# Recognition of ribosomal protein uS15 by a helical minibinder

The target is uS15, a protein of the small ribosomal subunit, here from the bacterial candidate phyla. Its binding site spans helices and adjoining loops, with a hydrophobic patch bordered by lysines and arginines.

Target sequence: MLSKRKKDNLIKKYAQKKGDTGSPEVQAAILTAEIDELAKHLKNHRKDFSSRNGLLAKVVKRRKLLAYLANEDMERYNKITDDLKIKKMAFDGPKTSLKSDSQLDSGVDEDDMDDEDSMEEDK

Starting binder, 82 residues: SREALIKLMKKVAEMPKDEKEKEKAFDEFESFAKALEEEDDEDADKALIDALDLIIEYAPDEETAEKLGQELLEVYDKFLDQ

Co-folded model of the target and the binder:
Amino acid sequence: MLSKRKKDNLIKKYAQKKGDTGSPEVQAAILTAEIDELAKHLKNHRKDFSSRNGLLAKVVKRRKLLAYLANEDMERYNKITDDLKIKKMAFDGPKTSLKSDSQLDSGVDEDDMDDEDSMEEDK
Amino acid sequence: SREALIKLMKKVAEMPKDEKEKEKAFDEFESFAKALEEEDDEDADKALIDALDLIIEYAPDEETAEKLGQELLEVYDKFLDQ
């Protein structure tokens, strides 16, 4: 959980207008900081399942906010995702990642695993 | 733990319908697996969060996203045990 000081600093930095405490940018920035703190917390508290659930819920919430923002203003979406180093959505345009039809199919039993090593992490 | 990661990677990579998106999902999970094996804890945290974002983006519904996200966190915990 963020300190009040850290939260106020993020609000100040990402506010779209004076007094803004709830824009998608501000909320995404706060969630990102909370996600980072939870990830660190879990390294020291490996079996804290409440924190695991909290981390996942925050990542979901952040993704939904960014999808909403991309639908409202793609330029603001691009700016905040660049600032926060968040991977952009793969499909052009905002989605909730929700479909009713199942695409999950565990039909292939594959034992073929060769992880070819290349240079780490390019964005 | 490596087998569990690979099975999860295949599940997630099959979720996109487009072949280009399947390849991107596979590449992102491969990067996650490499970050875990290189024992760089800072990069592992970022890779974990990026992998969770990927699951949420491609999952067909929130229930599936939660299920696969929990599986990912379980795999991550097993790597930390090393």
């Amino acid at each position: 959980m963020l300190s009040k000081r850290k939260k106020d600093n993020l609000i100040k930095k990402y506010a779209q207008k004076k007094g803004d405490t709830g824009s998608p940018e501000v909320q995404a920035a706060i969630l990102t900081a909370e996600i980072d703190e939870l990830a660190k917390h879990l390294k020291n508290h490996r079996k804290d399942f409440s924190s695991r659930n909290g981390l996942l819920a925050k990542v979901v919430k952040r993704r939904k906010l960014l999808a909403y923002l991309a639908n409202e203003d793609m330029e603001r979406y691009n700016k905040i995702t660049d600032d926060l180093k968040i991977k952009k959505m793969a499909f052009d345009g905002p989605k909730t990642s929700l479909k009713s039809d199942s695409q999950l199919d565990s039909g292939v039993d594959e034992d073929d695993m060769d992880d070819e090593d290349s240079m780490e992490e390019d964005k | 733990s490596r087998e569990a990661l690979i099975k999860l990677m295949k599940k997630v990579a099959e979720m996109p319908k487009d072949e280009k998106e399947k390849e991107k999902a596979f590449d992102e999970f491969e990067s996650f697996a490499k970050a875990l094996e290189e024992e760089d804890d800072e990069d592992a945290d970022k890779a974990l969060i990026d992998a969770l974002d990927l699951i949420i983006e491609y999952a067909p519904d929130e229930e599936t996203a939660e299920k696969l996200g929990q599986e990912l966190l379980e795999v991550y915990d097993k790597f930390l045990d090393q």

The binder's helices 3 and 4 cover the patch formed by target Leu55, Leu56, Val59 and Val60, while its acidic side chains meet the basic border. All structures and binding outcomes here are computed, and none has been checked by experiment.

Each round mutates the reference, meaning the best design so far. Residues belong to the binder unless marked as the target's.

## Round 1: Ile56→Arg, Glu57→Gln, Ala59→Ser

In helix 3, Ile56 rests on target Val59, Val60 and Arg63, and Glu57 hydrogen-bonds to the target's Ala90 backbone. Loop residue Ala59 grazes target Ser97. The mutations are predicted to weaken binding greatly. The binder shifts, and the new residues make faint contact at most. Arginine probably suits neither the hydrophobic patch nor the neighboring positive charge.

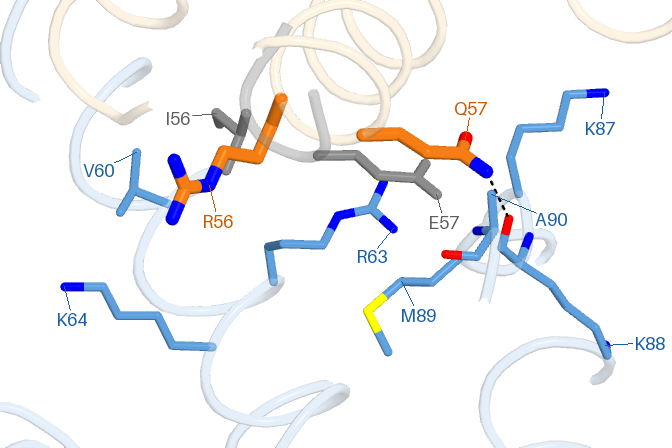
Ile56→Arg and Glu57→Gln near target Val60, Arg63 and Ala90, with old side chains gray, new ones orange and target residues blue. Dashes in these pictures mark polar contacts in a single prediction; the discussion ignores those that don't recur across predictions.

## Round 2: Lys17→Trp, Lys46→Gln, Leu48→Trp

Lys46 in helix 3 brushes target Lys85, while nearby Leu48 and loop residue Lys17 have no stable partner. The result is a large predicted loss. Trp48 reaches target Ala39 and Leu55, but Gln46 and Trp17 make no lasting contact. These contacts do not explain so large a drop.

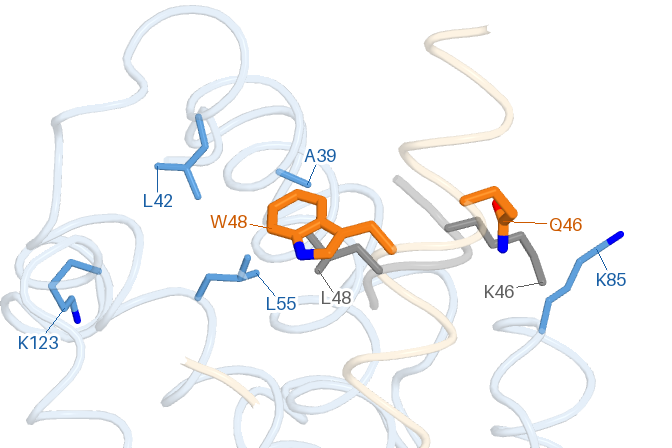
Leu48→Trp and Lys46→Gln near target Ala39, Leu55 and Lys85.

## Round 3: Ile6→Trp, Lys17→Thr, Glu38→Lys, Ala59→Tyr

Of these positions in helices 1 and 2 and the loops, only Ala59 even skims the target. The variant is predicted to bind more weakly. No new side chain engages, yet Asp77 loses its salt bridge to target Arg46, suggesting an indirect effect.

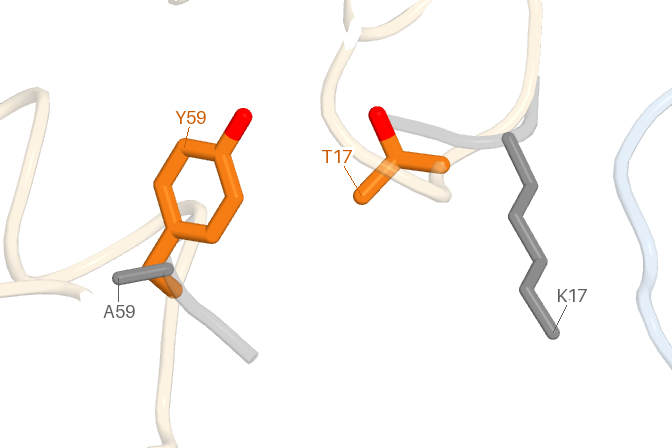
Lys17→Thr and Ala59→Tyr, with the old binder overlaid on the new pose and no target residue close enough to draw.

## Round 4: Ile6→Arg, Glu30→Val, Asp50→Arg, Asp53→Glu

In helix 3, Asp50 lies against target Lys87 and Asp53 pairs with target Arg62 and Arg63. Ile6 and Glu30 are outside the interface. The set is computed to be unfavorable. In a shifted pose, Glu53 bridges only to target Arg62, and Arg50 sits near target Lys87, where repulsion is likely.

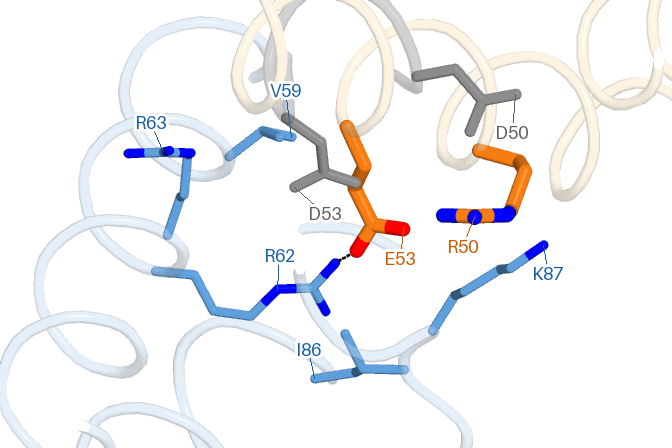
Asp53→Glu and Asp50→Arg near target Arg62, Arg63 and Lys87.

## Round 5: Glu57→Asp, Tyr58→Leu, Glu66→Arg, Asp77→Glu

Glu57 and Tyr58 meet the target loop at Ala90. In helix 4, Glu66 touches target Leu56, and Asp77 pairs with target Arg46, Lys47 and Arg52. The combination is predicted to strengthen binding, and all four mutations enter the reference.

As the binder resettles, Asp57 forms a salt bridge with target Arg63, Leu58 disengages, and Arg66 meets target Ala57. Glu77 keeps the bridge to target Arg52 and leans on target Arg46. Trading loop contacts for a charge pair on the helix may help, though no mutation is tested alone.

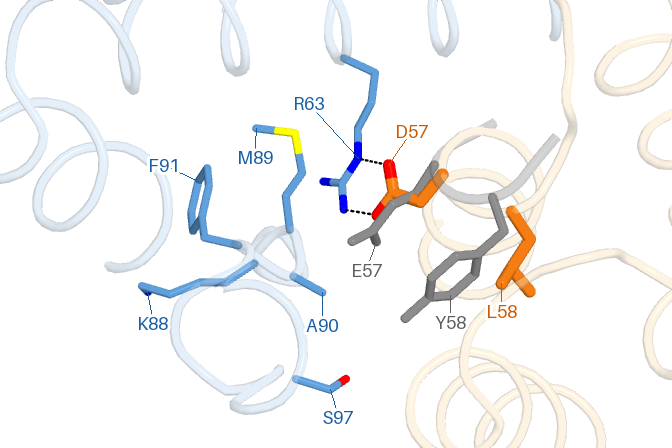
Glu57→Asp and Tyr58→Leu near target Arg63, Met89 and Ala90.

## Round 6: Glu62→Met, Arg66→Asp, Tyr76→Gln, Asp81→Glu

Along helix 4, Glu62 pairs with target Lys64 and Asp81 with target Arg46. Arg66 touches target Ala57, and Tyr76 grazes target Ala39 and Lys43. Predicted binding weakens. The pose changes, with Met62 against target Val60 and Thr96 and the other new residues scarcely engaged. Losing both salt bridges is a plausible cause.

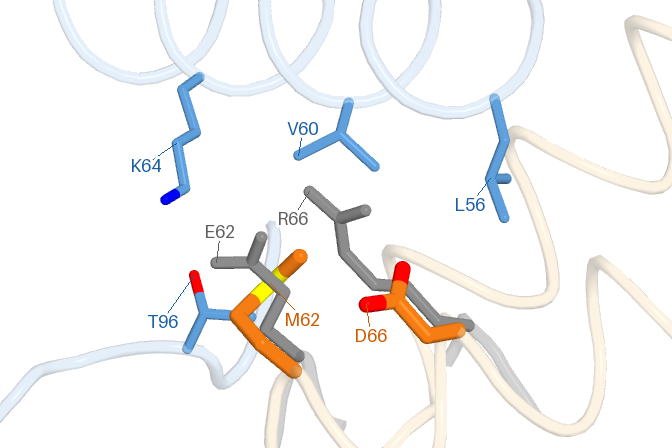
Glu62→Met and Arg66→Asp near target Leu56, Val60 and Lys64, with the old binder overlaid on the new pose.

## Round 7: Glu21→Gln, Ile56→Val, Arg66→Glu

Glu21 in helix 2 touches target Ala90, Ile56 covers the patch, and Arg66 meets target Ala57. Replacing them brings a predicted loss. Gln21 moves to target Phe91, Val56 lets go of target Val59, and Glu66 returns to target Leu56. The binder shifts, taking Leu52 and Leu73 off that leucine, which may loosen the hydrophobic center.

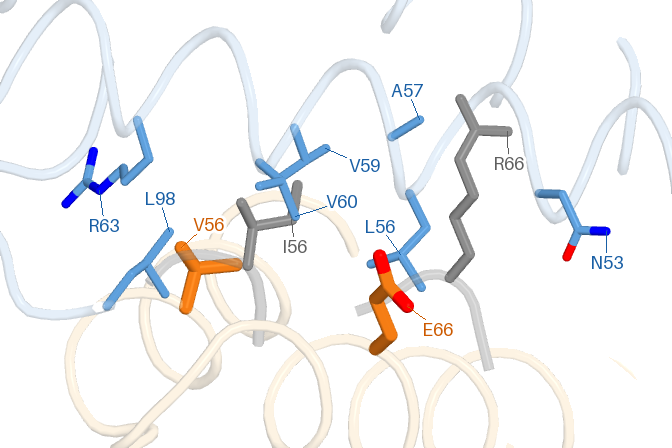
Ile56→Val and Arg66→Glu near target Leu56, Ala57, Val59 and Val60.

## Round 8: Glu28→Asp, Asp41→Val, Leu54→Lys, Glu62→Met

Glu28 in helix 2 pairs with target Lys87, and Glu62 with target Lys64. In helix 3, Asp41 brushes target Lys43, and Leu54 skims target Arg63 and Lys87. The variant is predicted to bind far more weakly. Asp28 keeps its bridge and Val41 rests on target Lys43 in an altered pose. The likelier costs are Lys54 approaching target Lys87 and Met62 giving up a charge pair.

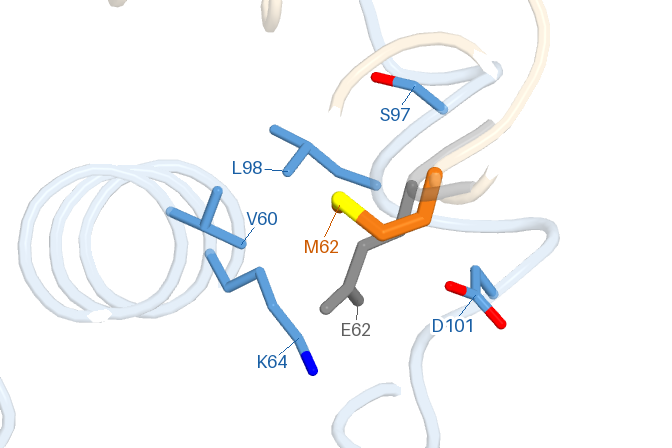
Glu62→Met near target Val60, Lys64, Ser97 and Leu98, with the old binder overlaid on the new pose.

## Round 9: Ile56→Val, Asp57→Ser, Gln70→Ser, Glu77→Asp

Ile56 sits on the patch, Asp57 and Glu77 pair with target Arg63 and Arg52 respectively, and Gln70 in helix 4 hydrogen-bonds to target Asn53. The change is computed to be unfavorable. Val56 keeps its partners and Asp77 its bridge, so the serines may be responsible: Ser57 replaces a salt bridge with a hydrogen bond, and Ser70 falls short of target Asn53.

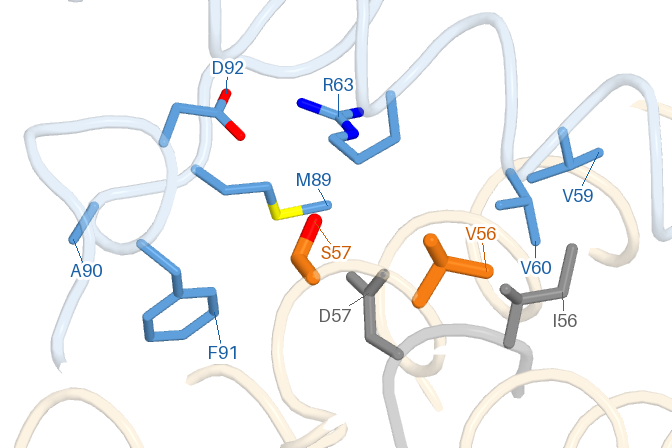
Ile56→Val and Asp57→Ser near target Val59, Val60, Arg63 and Met89.

## Round 10: Glu21→Val, Asp45→Tyr, Asp57→Tyr

Glu21 touches target Ala90, while in helix 3 Asp45 pairs with target Lys43 and Asp57 with target Arg63. A large predicted loss follows. Val21 disengages, Tyr45 hydrogen-bonds to target Asp36, and Tyr57 spreads over target Arg63, Met89 and Phe91. The tyrosine contacts apparently cannot replace the salt bridges.

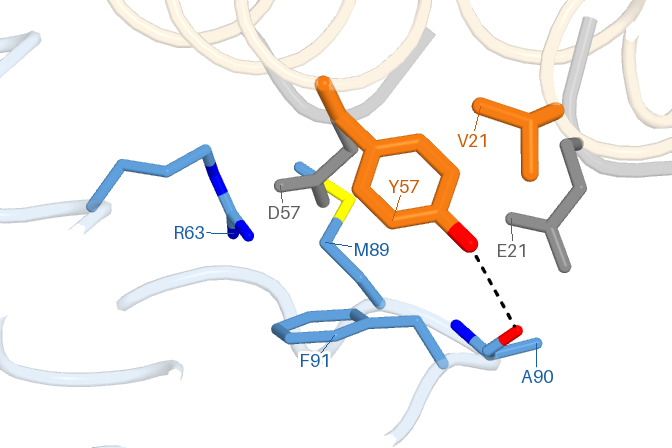
Asp57→Tyr and Glu21→Val near target Arg63, Met89, Ala90 and Phe91.

## Round 11: Leu36→Ile, Lys46→Asp, Glu77→Asp, Leu80→Ile

In the reference, Lys46 hydrogen-bonds to the target's Lys85 backbone, Glu77 pairs with target Arg52, and Leu80 in helix 4 lies along target Lys43 and Arg46. Leu36 in helix 2 has no partner. The mutations are predicted to weaken binding. The binder moves, Asp46 loses the hydrogen bond, and Asp77 and Ile80 retain only target Arg46. Several small losses probably add up.

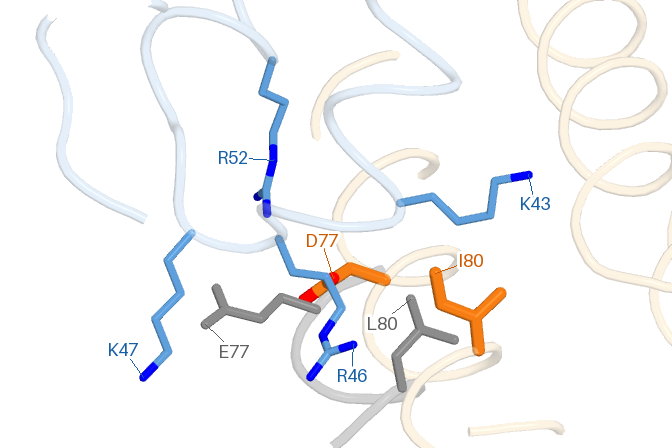
Glu77→Asp and Leu80→Ile near target Lys43, Arg46 and Arg52.

## Round 12: Leu52→Tyr, Glu62→Gln, Leu73→Asp, Leu80→His

Leu52 in helix 3 and Leu73 in helix 4 share target Leu56, while Glu62 and Leu80 hold the basic border. Weaker binding is predicted. Tyr52 stays on the patch as the pose shifts, but Asp73 leaves it, His80 loses target Lys43, and Gln62 turns toward target Ser100. Placing a charge beside the patch while removing one from the border likely hurts.

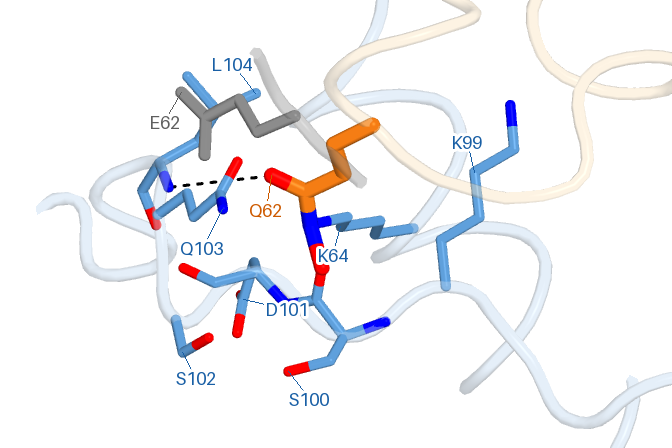
Glu62→Gln near target Lys64, Ser100, Asp101 and Leu104.

## Round 13: Asp41→Phe, Ile56→Val, Glu74→Asp

Asp41 only brushes target Lys43, as Glu74 in helix 4 does target Arg52. Ile56 contacts target Val59, Val60 and Arg63. This variant is predicted to bind more tightly and becomes the reference.

Phe41 lies against target Lys43, Asp74 forms a salt bridge with target Arg52, and Leu52 regains target Leu55. Val56 keeps only target Arg63. Since valine also appears in two predicted losses, it may be merely tolerated, with the gain coming from the firmer border contacts.

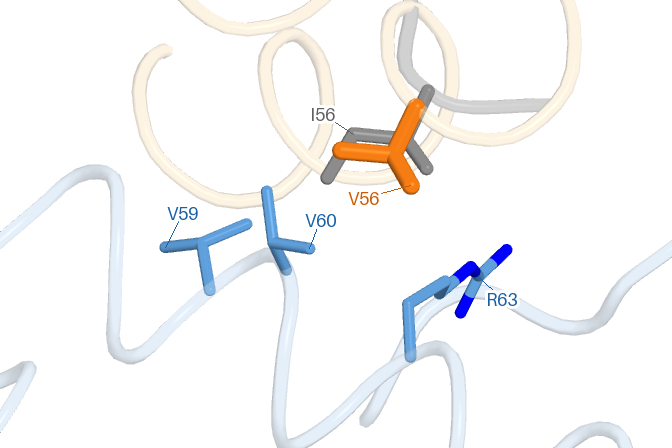
Ile56→Val near target Val59, Val60 and Arg63.

## Round 14: Leu52→Met, Leu54→Ile, Leu80→Trp

Leu52 now spans target Leu55, Leu56 and Val59, Leu54 meets target Lys87, and Leu80 touches target Lys43 and Arg46. The set is computed to be strongly unfavorable. Met52 slides toward target Val60, Ile54 disengages, and Trp80 trades target Lys43 for target Lys47 as the binder moves. Shape seems to matter beyond hydrophobicity.

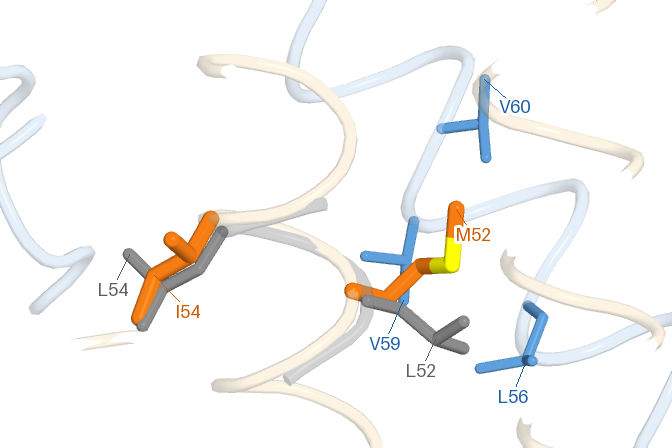
Leu52→Met and Leu54→Ile near target Leu56, Val59 and Val60, with the old binder overlaid on the new pose.

## Round 15: Asp18→Asn, Glu21→Arg, Glu62→Phe, Asp74→Leu

Glu62 pairs with target Lys64 and Asp74 with target Arg52. Glu21 touches target Ala90, and loop residue Asp18 is free. Predicted binding falls sharply. Arg21 and Phe62 still reach those partners in a changed pose, but Leu74 does not. Both salt bridges vanish, probably the main cost.

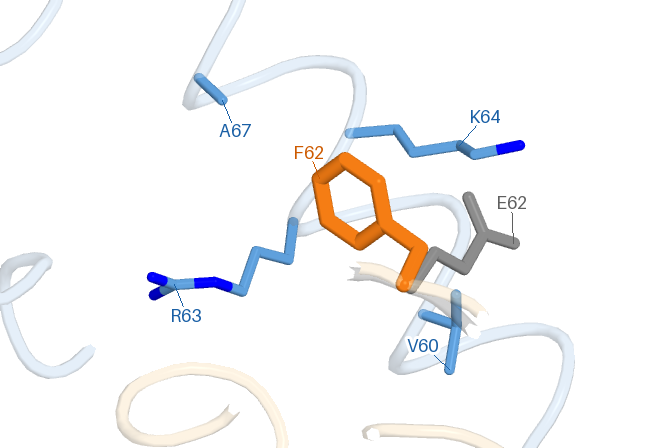
Glu62→Phe near target Val60 and Lys64, with the old binder overlaid on the new pose.

## Round 16: Ala4→Asp, Lys10→Asn, Leu80→Met

Ala4 and Lys10 sit in helix 1, off the interface, and Leu80 rests on target Lys43 and Arg46. The predicted loss is large. Met80 keeps both partners, although Phe41 slips off target Lys43. The contacts offer little explanation; aspartate and asparagine may destabilize helix 1.

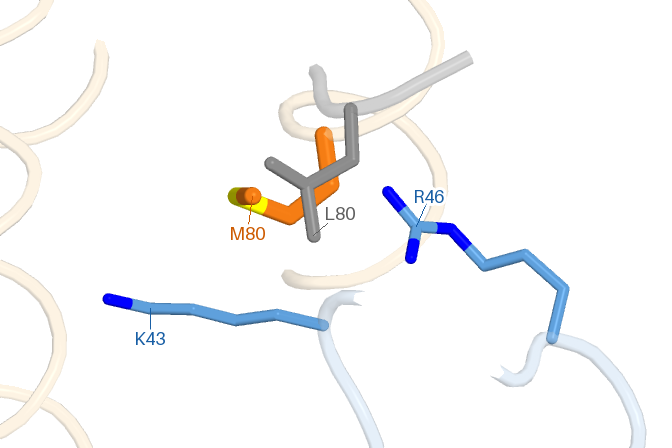
Leu80→Met near target Lys43 and Arg46.

## Round 17: Glu21→His, Phe41→Asp, Ala44→Ile

Glu21 touches target Ala90, Phe41 covers target Lys43, and Ala44 in helix 3 has no partner. The variant is predicted to bind more weakly. His21 moves to target Phe91, Ile44 stays unengaged, and Asp41 forms a salt bridge with target Lys43. A ring against that lysine may be worth more than another charge pair, though the reversion is not isolated.

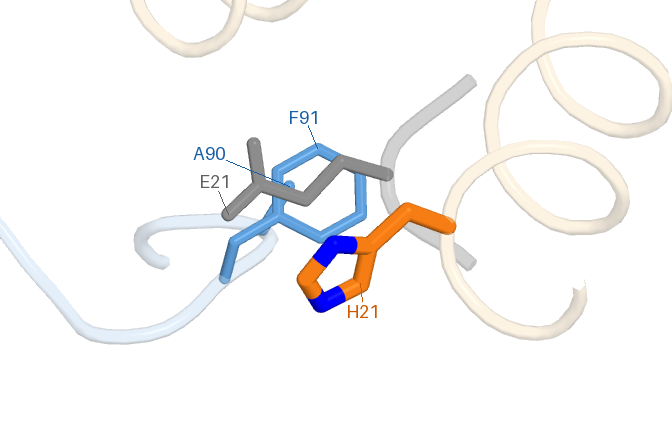
Glu21→His near target Ala90 and Phe91.

## Round 18: Asp45→Glu, Asp53→Glu, Leu54→Phe, Asp74→Pro

Asp45 pairs with target Lys43, Asp53 with target Arg62 and Arg63, and Asp74 with target Arg52. Leu54 touches target Lys87. These mutations are predicted to weaken binding greatly. Both glutamates keep their bridges, but Glu45 approaches the like-charged target Asp36, and Phe54 loses contact. Pro74 gives up its bridge and probably strains helix 4.

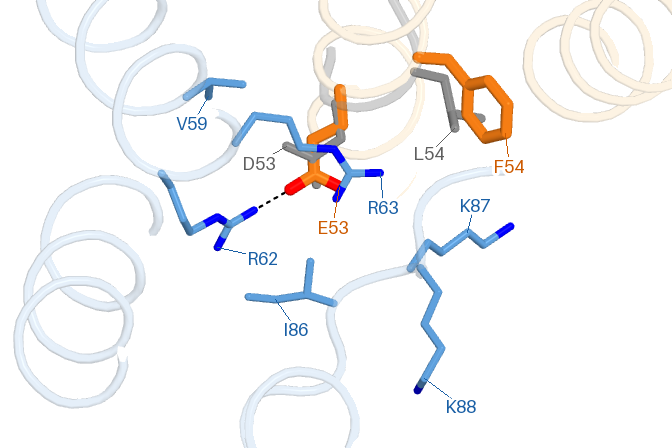
Asp53→Glu and Leu54→Phe near target Arg62, Arg63 and Lys87.

## The resulting design and what the target favors

The best design is that of round 13, carrying Asp41→Phe, Ile56→Val, Glu57→Asp, Tyr58→Leu, Glu66→Arg, Glu74→Asp and Asp77→Glu. Its interface is modelled with confidence, and it is predicted to bind far more tightly than the start.

Final sequence: SREALIKLMKKVAEMPKDEKEKEKAFDEFESFAKALEEEDFEDADKALIDALDLIVDLAPDEETARKLGQELLDVYEKFLDQ

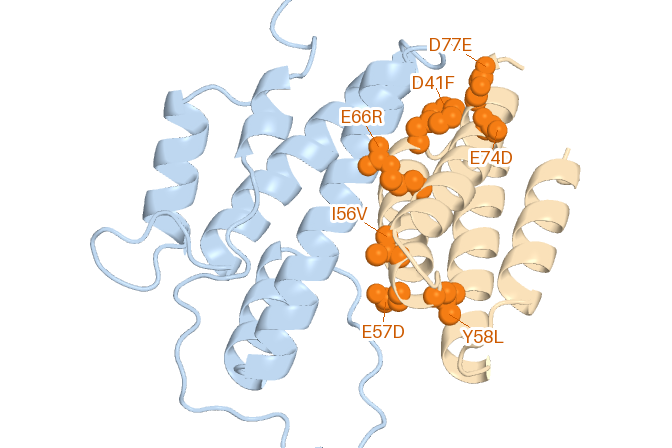
The final complex, with the target pale blue, the binder pale orange and side chains that differ from the start as orange spheres.

The predictions favor a compact aliphatic center, with Leu52 and Leu73 on the target's hydrophobic patch and valine or isoleucine at position 56. Around it they favor acids matched to the basic border: Asp45 to target Lys43, Asp53 to target Arg62 and Arg63, Asp57 to target Arg63, Glu62 to target Lys64, Asp74 and Glu77 to target Arg52, and Asp81 to target Arg46. Phe41, Leu54 and Leu80 lie against the target's long basic side chains, while Lys46 and Gln70 supply hydrogen bonds.

Because the mutations come in groups, each preference is an inference. The predictions argue against positive charge at positions 50, 54 and 56, replacing the interface leucines, and proline within helix 4. They also repeatedly disfavor exchanging a paired acid for a neutral side chain, even one that touches more of the target.